Client: The target is a DUF1254 domain-containing protein from ecological metagenomes.

Target sequence: MPSETDIANVALRLVGGTRITSFTQATPNANAVNDIYTEIRDNMMEFPWNFATHRVELAQSSTTPAFGYDYAYALPSGWLYTISVHDNDAGYGTIDYREEQVGNQKVIATDHSNVYLTFVKQETDPNLMPASFRVALASALARNLAITIANSNVLEDQLAARADKDLARAKSIDAMGSFPEPRPRGTWADSRNGFR

Starting minibinder: SEEEREKLRELFEEHRDLFEEFFEEYGLPYDVDFDDREELYDILVKFAEFLEERDGDIDEWDVLFEMVKLFIKIFPNQ

Computed backbone of the complex, before any changes:
Amino acid sequence: MPSETDIANVALRLVGGTRITSFTQATPNANAVNDIYTEIRDNMMEFPWNFATHRVELAQSSTTPAFGYDYAYALPSGWLYTISVHDNDAGYGTIDYREEQVGNQKVIATDHSNVYLTFVKQETDPNLMPASFRVALASALARNLAITIANSNVLEDQLAARADKDLARAKSIDAMGSFPEPRPRGTWADSRNGFR
Amino acid sequence: SEEEREKLRELFEEHRDLFEEFFEEYGLPYDVDFDDREELYDILVKFAEFLEERDGDIDEWDVLFEMVKLFIKIFPNQ
Repeated sequence: MPSETDIANVALRLVGGTRITSFTQATPNANAVNDIYTEIRDNMMEFPWNFATHRVELAQSSTTPAFGYDYAYALPSGWLYTISVHDNDAGYGTIDYREEQVGNQKVIATDHSNVYLTFVKQETDPNLMPASFRVALASALARNLAITIANSNVLEDQLAARADKDLARAKSIDAMGSFPEPRPRGTWADSRNGFR
Repeated sequence: SEEEREKLRELFEEHRDLFEEFFEEYGLPYDVDFDDREELYDILVKFAEFLEERDGDIDEWDVLFEMVKLFIKIFPNQ
């Protein structure tokens, strides 16, 4: 079963670092990973990932915007990225809204009396991450660790290119997983490729 | 929906060399039917496999992402 330590150890291997047993191990490598892991993971998740998509009807906040909008709706715990905002549970239409702060709370501000939010929620359990996302997270960590652990700009440049590619791959694979697989393989090939 | 099909045709033409290599490698006809959901989905799956095998670069993976975005708009809900 994948763990945060497993992801970190893949990243450490890419920079030639010694493995760790936990993020709280009293070693420079564990400290370096512990310093950046949550920030890098959450930054990567600021994107419409299907695997971390959640849906919720928001409760109206008792604090309202000072002007410009009638209502504020508190964003849910663990919110990282807004995919869509509607005034209905069917997902039809668009509504005018803003993401802002009201009463030191991050909110959806709008004139609509019902708010249905589709959003990316922070995922902290590696078992709920796609393998391609975990690979991308490991290479993103390695890019960051290349300076801290290996003190190598050349390695950092190489790992930056790798991280960007792994991320693009992970995004495309995640996007494809949103639909049921059709089963027309033989039929398509037969109907199109009569001479090959 | 017709606008999205045209954007997908433009994407194929914009990356013509890449798709010609893909179709040749996979023995696929280059005349894709953009009204056939099952055919397009099969092409997406095979293109992802193609990019895996050739260790595709960021631009190539981005092409697949754009294809998937267009696919969703062409066939929303299935």

Consultant: Every structure and effect here comes from comparing computed models of the interface, and none is measured.

Client: The first round is G56->Q/Q78->L. What happens?

Consultant: The pair is predicted to destabilize the complex severely, so the starting design remains the baseline. Both binder residues sit in loops, G56 grazing the target's K165 and Q78 its F179. The variant cannot be placed reliably on the target, leaving no new contacts to interpret. The loop may need glycine's flexibility, but neither mutation is tested alone.

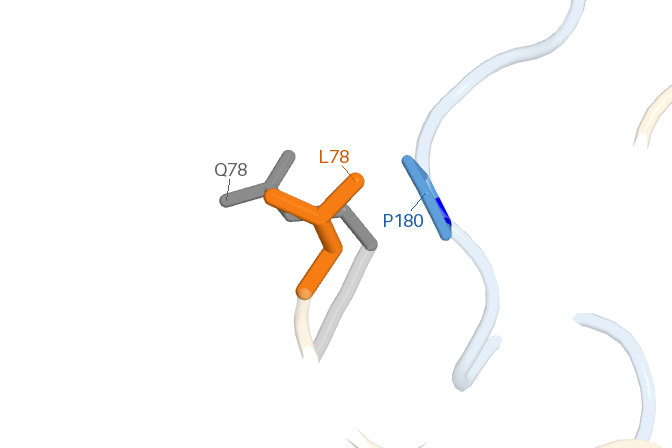
Q78->L is shown near P180, with the old side chain gray, the new one orange and target residues blue. The close-ups each come from a single predicted structure, whose polar contacts are dashed; some don't hold up in repeat predictions, and the text doesn't count them.

Client: What about A48->R, in the binder's helix 3?

Consultant: Predicted affinity increases, and this becomes the baseline. Alanine touches only the target's M176, while arginine reaches I173 as well. Elsewhere, the binder's R37 gains a hydrogen bond to the backbone of target P180. Arginine's long aliphatic stem probably covers the hydrophobic patch better, despite bringing a positive charge close to the target's R169.

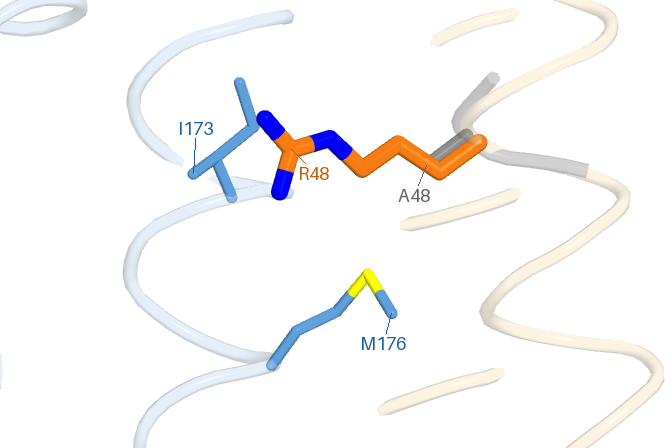
A48->R is shown with the target's I173 and M176.

Client: And F71->A, in helix 4?

Consultant: It is predicted to boost binding and is carried forward. Alanine still touches the target's F179, as phenylalanine does. The binder's R37 and L40 now meet F179 too, and its Y41 reaches target P180, although L64 loses the target's M176 and V68 loses F179. Removing the ring may give F179 room to settle between the binder's helices.

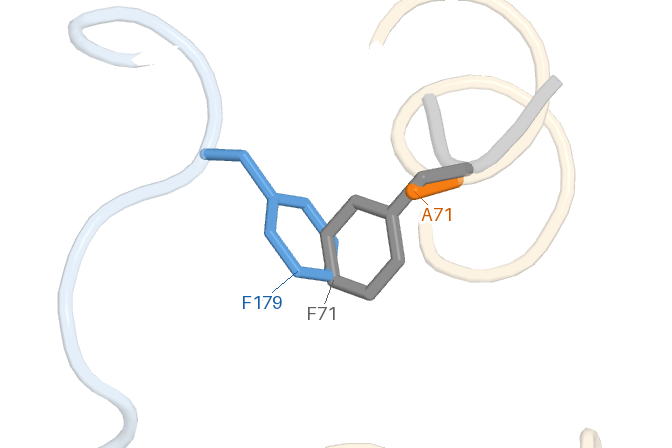
F71->A is shown with the target's F179.

Client: How does E38->L fare?

Consultant: It is predicted to be harmless but no help, so the baseline keeps E38. Either side chain rests against the target's P182 from helix 3. That contact apparently needs no charge and gains nothing from a more hydrophobic partner.

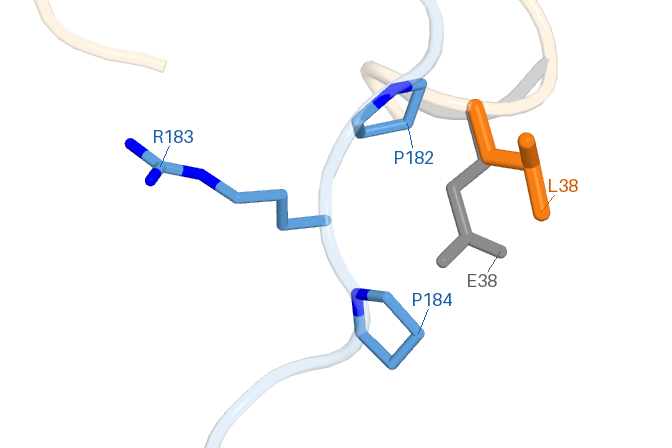
E38->L is shown with the target's P182, R183 and P184.

Client: The next round combines R37->Y/I58->A.

Consultant: Together they are predicted to stabilize the complex, and both enter the baseline. In helix 3, tyrosine preserves arginine's contacts with the target's F179 and P182 and its hydrogen bond to the P180 backbone. In helix 4, alanine touches target D164 just as isoleucine does, and nearby binder W61 gains packing against target S172. An aromatic ring plausibly suits a surface of phenylalanine and proline, and a smaller residue at 58 may let W61 settle, but the credit cannot be divided.

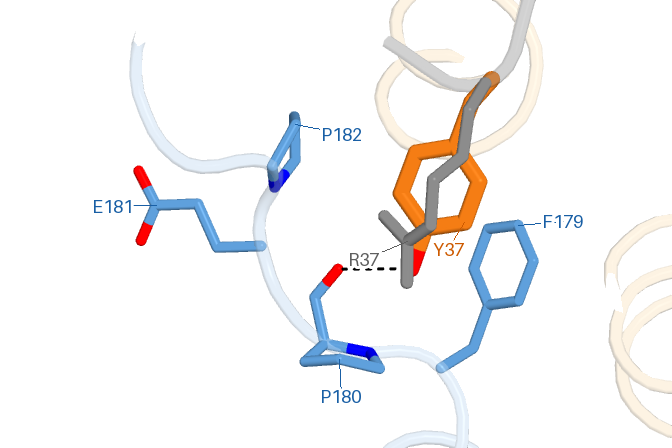
R37->Y is shown with the target's F179, P180, E181 and P182.

Client: What does D55->N do?

Consultant: Predicted affinity is essentially unchanged, and D55 stays. This binder loop residue forms a salt bridge with the target's K165, whereas neutral asparagine only brushes it. The bridge seems to contribute little, perhaps because water competes for charges at the edge of an interface.

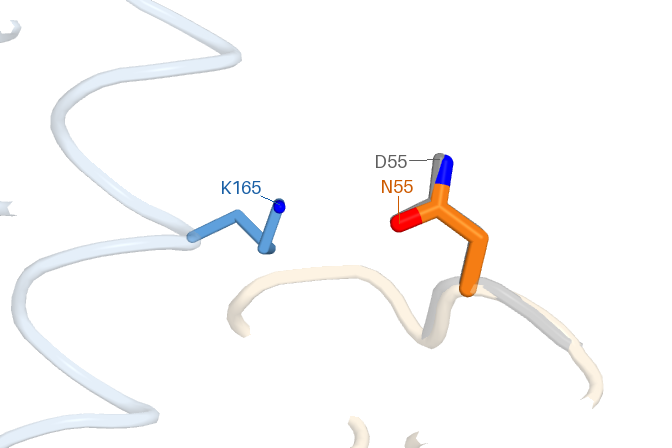
D55->N is shown with the target's K165.

Client: Now A58->F/W61->D, both in helix 4.

Consultant: That is predicted to diminish binding sharply, and neither is kept. Tryptophan lies across the target's A168, R169 and S172, with a hydrogen bond from its backbone to S172. Aspartate retains only A168 and R169. The binder's F65 also loses its backbone hydrogen bond to S172, and its R48 loses target I173.

Phenylalanine at 58 adds the target's K165 to the D164 contact, and binder G56 gains a backbone hydrogen bond to K165, but these do not compensate. Losing tryptophan's broad face is a likely cause, though added bulk at 58 could also contribute.

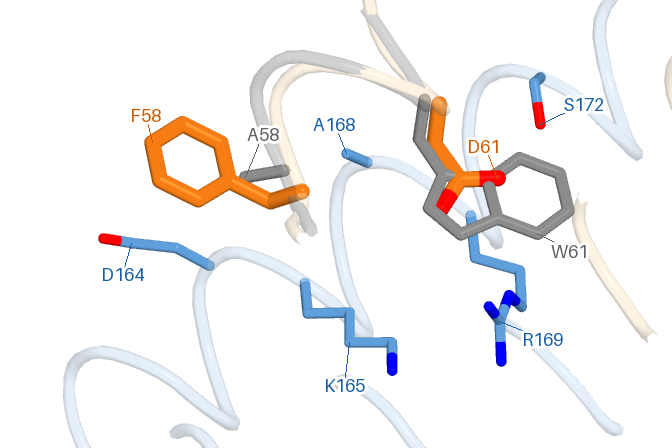
W61->D and A58->F are shown with the target's D164, K165, A168, R169 and S172.

Client: And K73->A?

Consultant: It is predicted to be neutral, so the baseline stands. Although this position lies in helix 4, neither lysine nor alanine makes a lasting contact with the target, which probably explains the indifference.

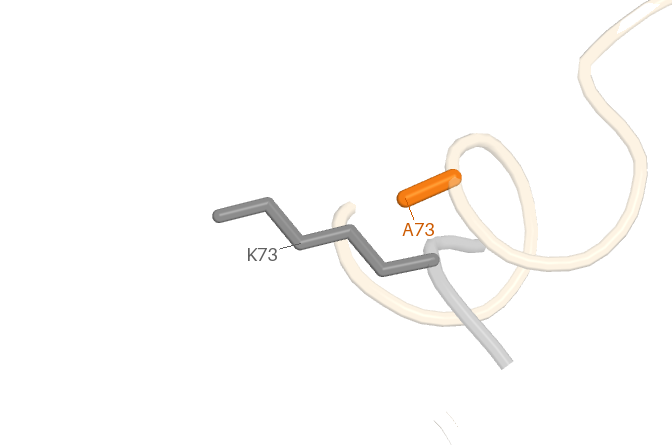
K73->A is shown with no target residue near enough to draw.

Client: What comes of F65->L, in the same helix?

Consultant: Predicted affinity holds roughly steady, and F65 is retained. Phenylalanine touches the target's F47, K171, S172 and A175. Leucine gives up F47 and A175 but keeps the others, along with the backbone hydrogen bond to S172. A medium-sized hydrophobic side chain appears sufficient here.

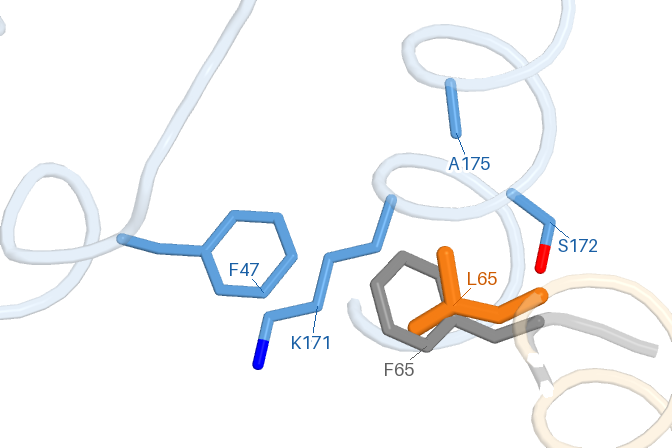
F65->L is shown with the target's F47, K171, S172 and A175.

Client: How about Y41->F/V68->E?

Consultant: The combination is predicted to be very harmful and is dropped. The binder shifts on the target. In helix 3, tyrosine spans target residues F179 through P182, while phenylalanine loses P180 and picks up M176. In helix 4, valine sits against the target's A175 and M176, and glutamate extends to S172 and F179 as well. Binder L44 gains M176, but R48 loses it and L40 loses F179.

Placing a carboxylate among largely nonpolar neighbors is probably costly, however many it touches. The missing tyrosine hydroxyl cannot be ruled out, though.

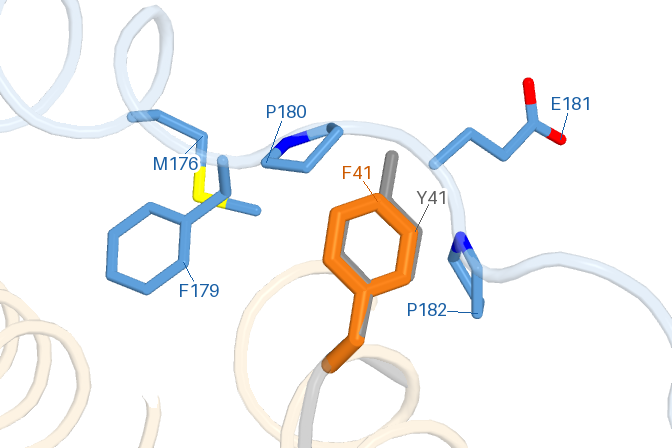
Y41->F is shown with the target's M176 and F179 through P182, the old binder laid onto the new pose.

Client: What is the result for Y37->N/A71->G?

Consultant: Predicted affinity decreases drastically, so the baseline is unchanged. Both original residues touch the target's F179, and Y37 also meets P182 and hydrogen-bonds to the P180 backbone. The variant has no trustworthy bound arrangement, so I can only infer causes. Asparagine may lack the reach that arginine and tyrosine share, and glycine may loosen helix 4 while removing the methyl group beside F179.

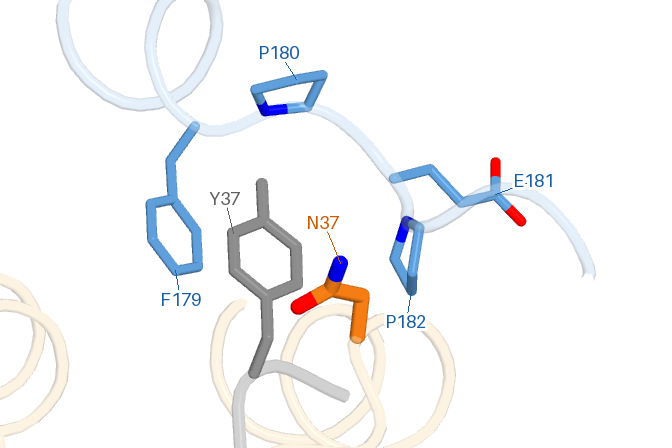
Y37->N is shown with the target's F179 through P182, the variant laid onto the earlier design's pose.

Client: Back at position 48, what does R48->L give?

Consultant: It is predicted to leave binding about the same, and R48 stays. Leucine keeps the target's M176, loses I173 and removes the like charge near R169. Those last changes may offset each other. Since arginine outperforms alanine and leucine matches arginine, nonpolar bulk probably matters more here than positive charge.

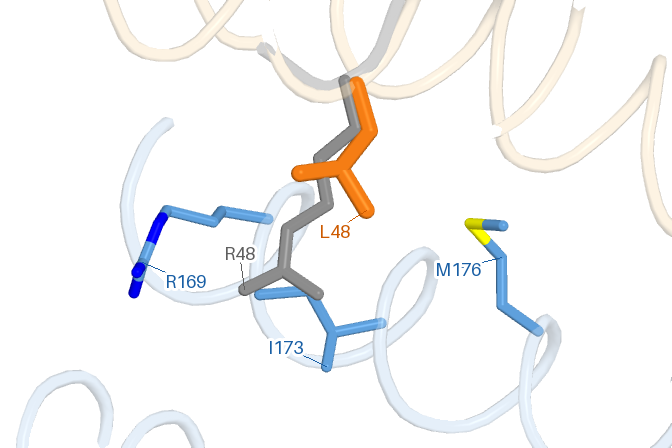
R48->L is shown with the target's R169, I173 and M176.

Client: And V68->F/I72->D, in helix 4?

Consultant: They are predicted to destabilize the complex and are not adopted. Phenylalanine keeps valine's contacts with the target's A175 and M176 and adds F179. Isoleucine lies against target S178 and F179, but aspartate only skims F179. The binder's L40 and F75 also lose F179, while its V45 gains M176. The hydrophobic enclosure of F179 seems to suffer, whether from the new charge, crowding by the new ring, or both.

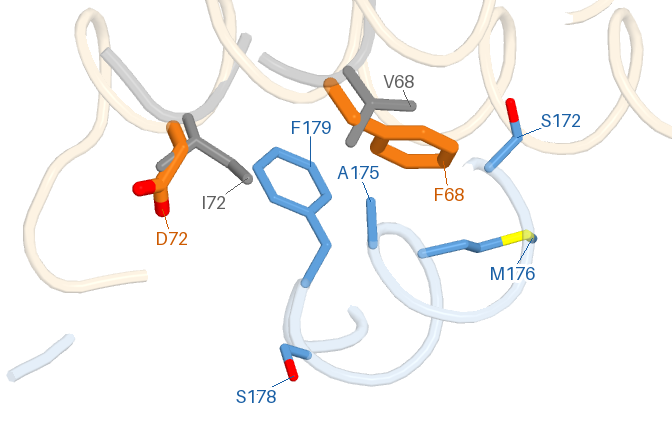
V68->F and I72->D are shown with the target's S172, A175, M176, S178 and F179.

Client: What happens with E52->Y, in helix 3?

Consultant: It is predicted to diminish binding, so E52 remains. Glutamate both lies against the target's R169 and forms a salt bridge with it. Tyrosine still touches R169 and adds target I173, but cannot supply the charge pair, and binder R48 loses its own contact with I173. This salt bridge appears more valuable than the one at D55, although displacement of R48 may play a part.

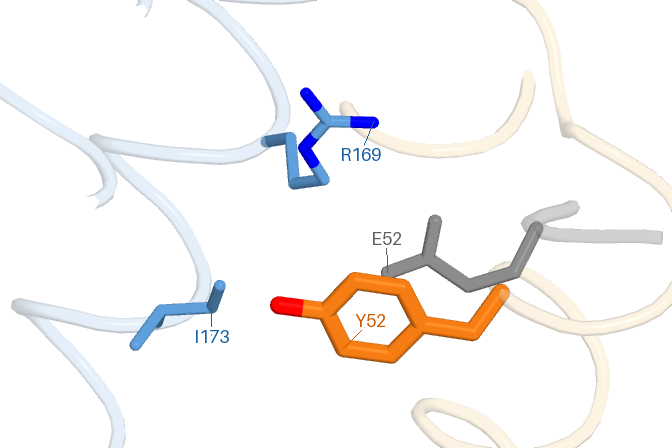
E52->Y is shown with the target's R169 and I173.

Client: And Y41->P?

Consultant: Predicted affinity decreases, and the baseline keeps Y41. Proline holds on to the target's F179 and P182 but loses P180 and E181. The binder shifts, its E38 leaving target P182, L40 leaving F179 and I72 leaving S178. Proline offers less surface than tyrosine and lacks the backbone NH that helices rely on, so it may distort helix 3 as well.

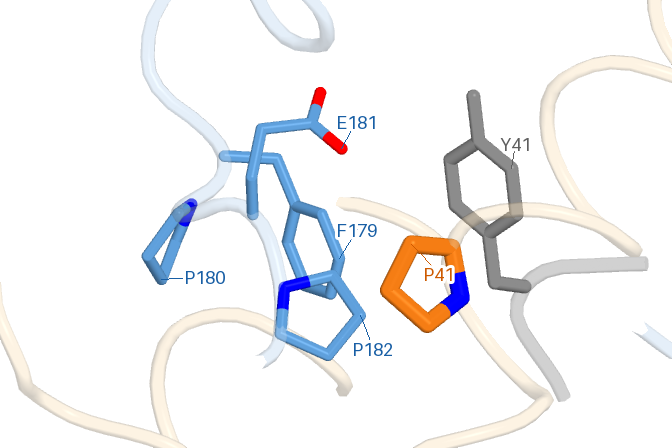
Y41->P is shown with the target's F179, P180, E181 and P182.

Client: Which design is best overall?

Consultant: The one carrying R37->Y/A48->R/I58->A/F71->A. Its predicted affinity is far higher than the starting design's, and its interface is modelled with confidence.

Final sequence: SEEEREKLRELFEEHRDLFEEFFEEYGLPYDVDFDDYEELYDILVKFREFLEERDGDADEWDVLFEMVKLAIKIFPNQ

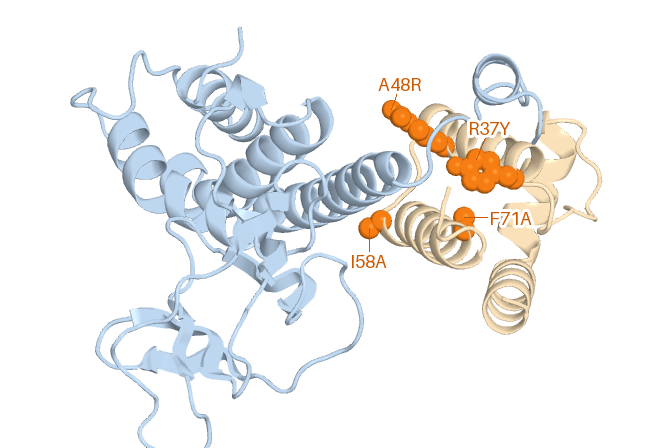
The final complex is shown with the target pale blue, the binder pale orange and the side chains that differ from the start as orange spheres.

Client: So what does this target want from a binder?

Consultant: The predictions favor a largely hydrophobic enclosure for the target's F179, built from binder Y37, L40, Y41, L44, A71, I72 and F75, with alanine preferred over phenylalanine at 71. Tyrosines at 37 and 41 suit the target's loop from F179 to P182, the former also hydrogen-bonding to its backbone.

Along the target's helix, they favor a side chain with nonpolar length at binder position 48 over M176, and glutamate at 52 facing R169. The best design also has W61 and a hydrophobic residue at 65 around target S172, V68 against A175 and M176, and a small residue at 58, although the evidence for 58, 61 and 68 comes only from paired mutations. Binder positions 38, 55 and 73 tolerate the substitutions tried.

The predictions argue against proline at 41 and tyrosine at 52. With less certainty, because each comes with another mutation, they also discourage acidic residues at 61, 68 or 72, a short side chain at 37, glycine at 71 and replacing the loop glycine at 56.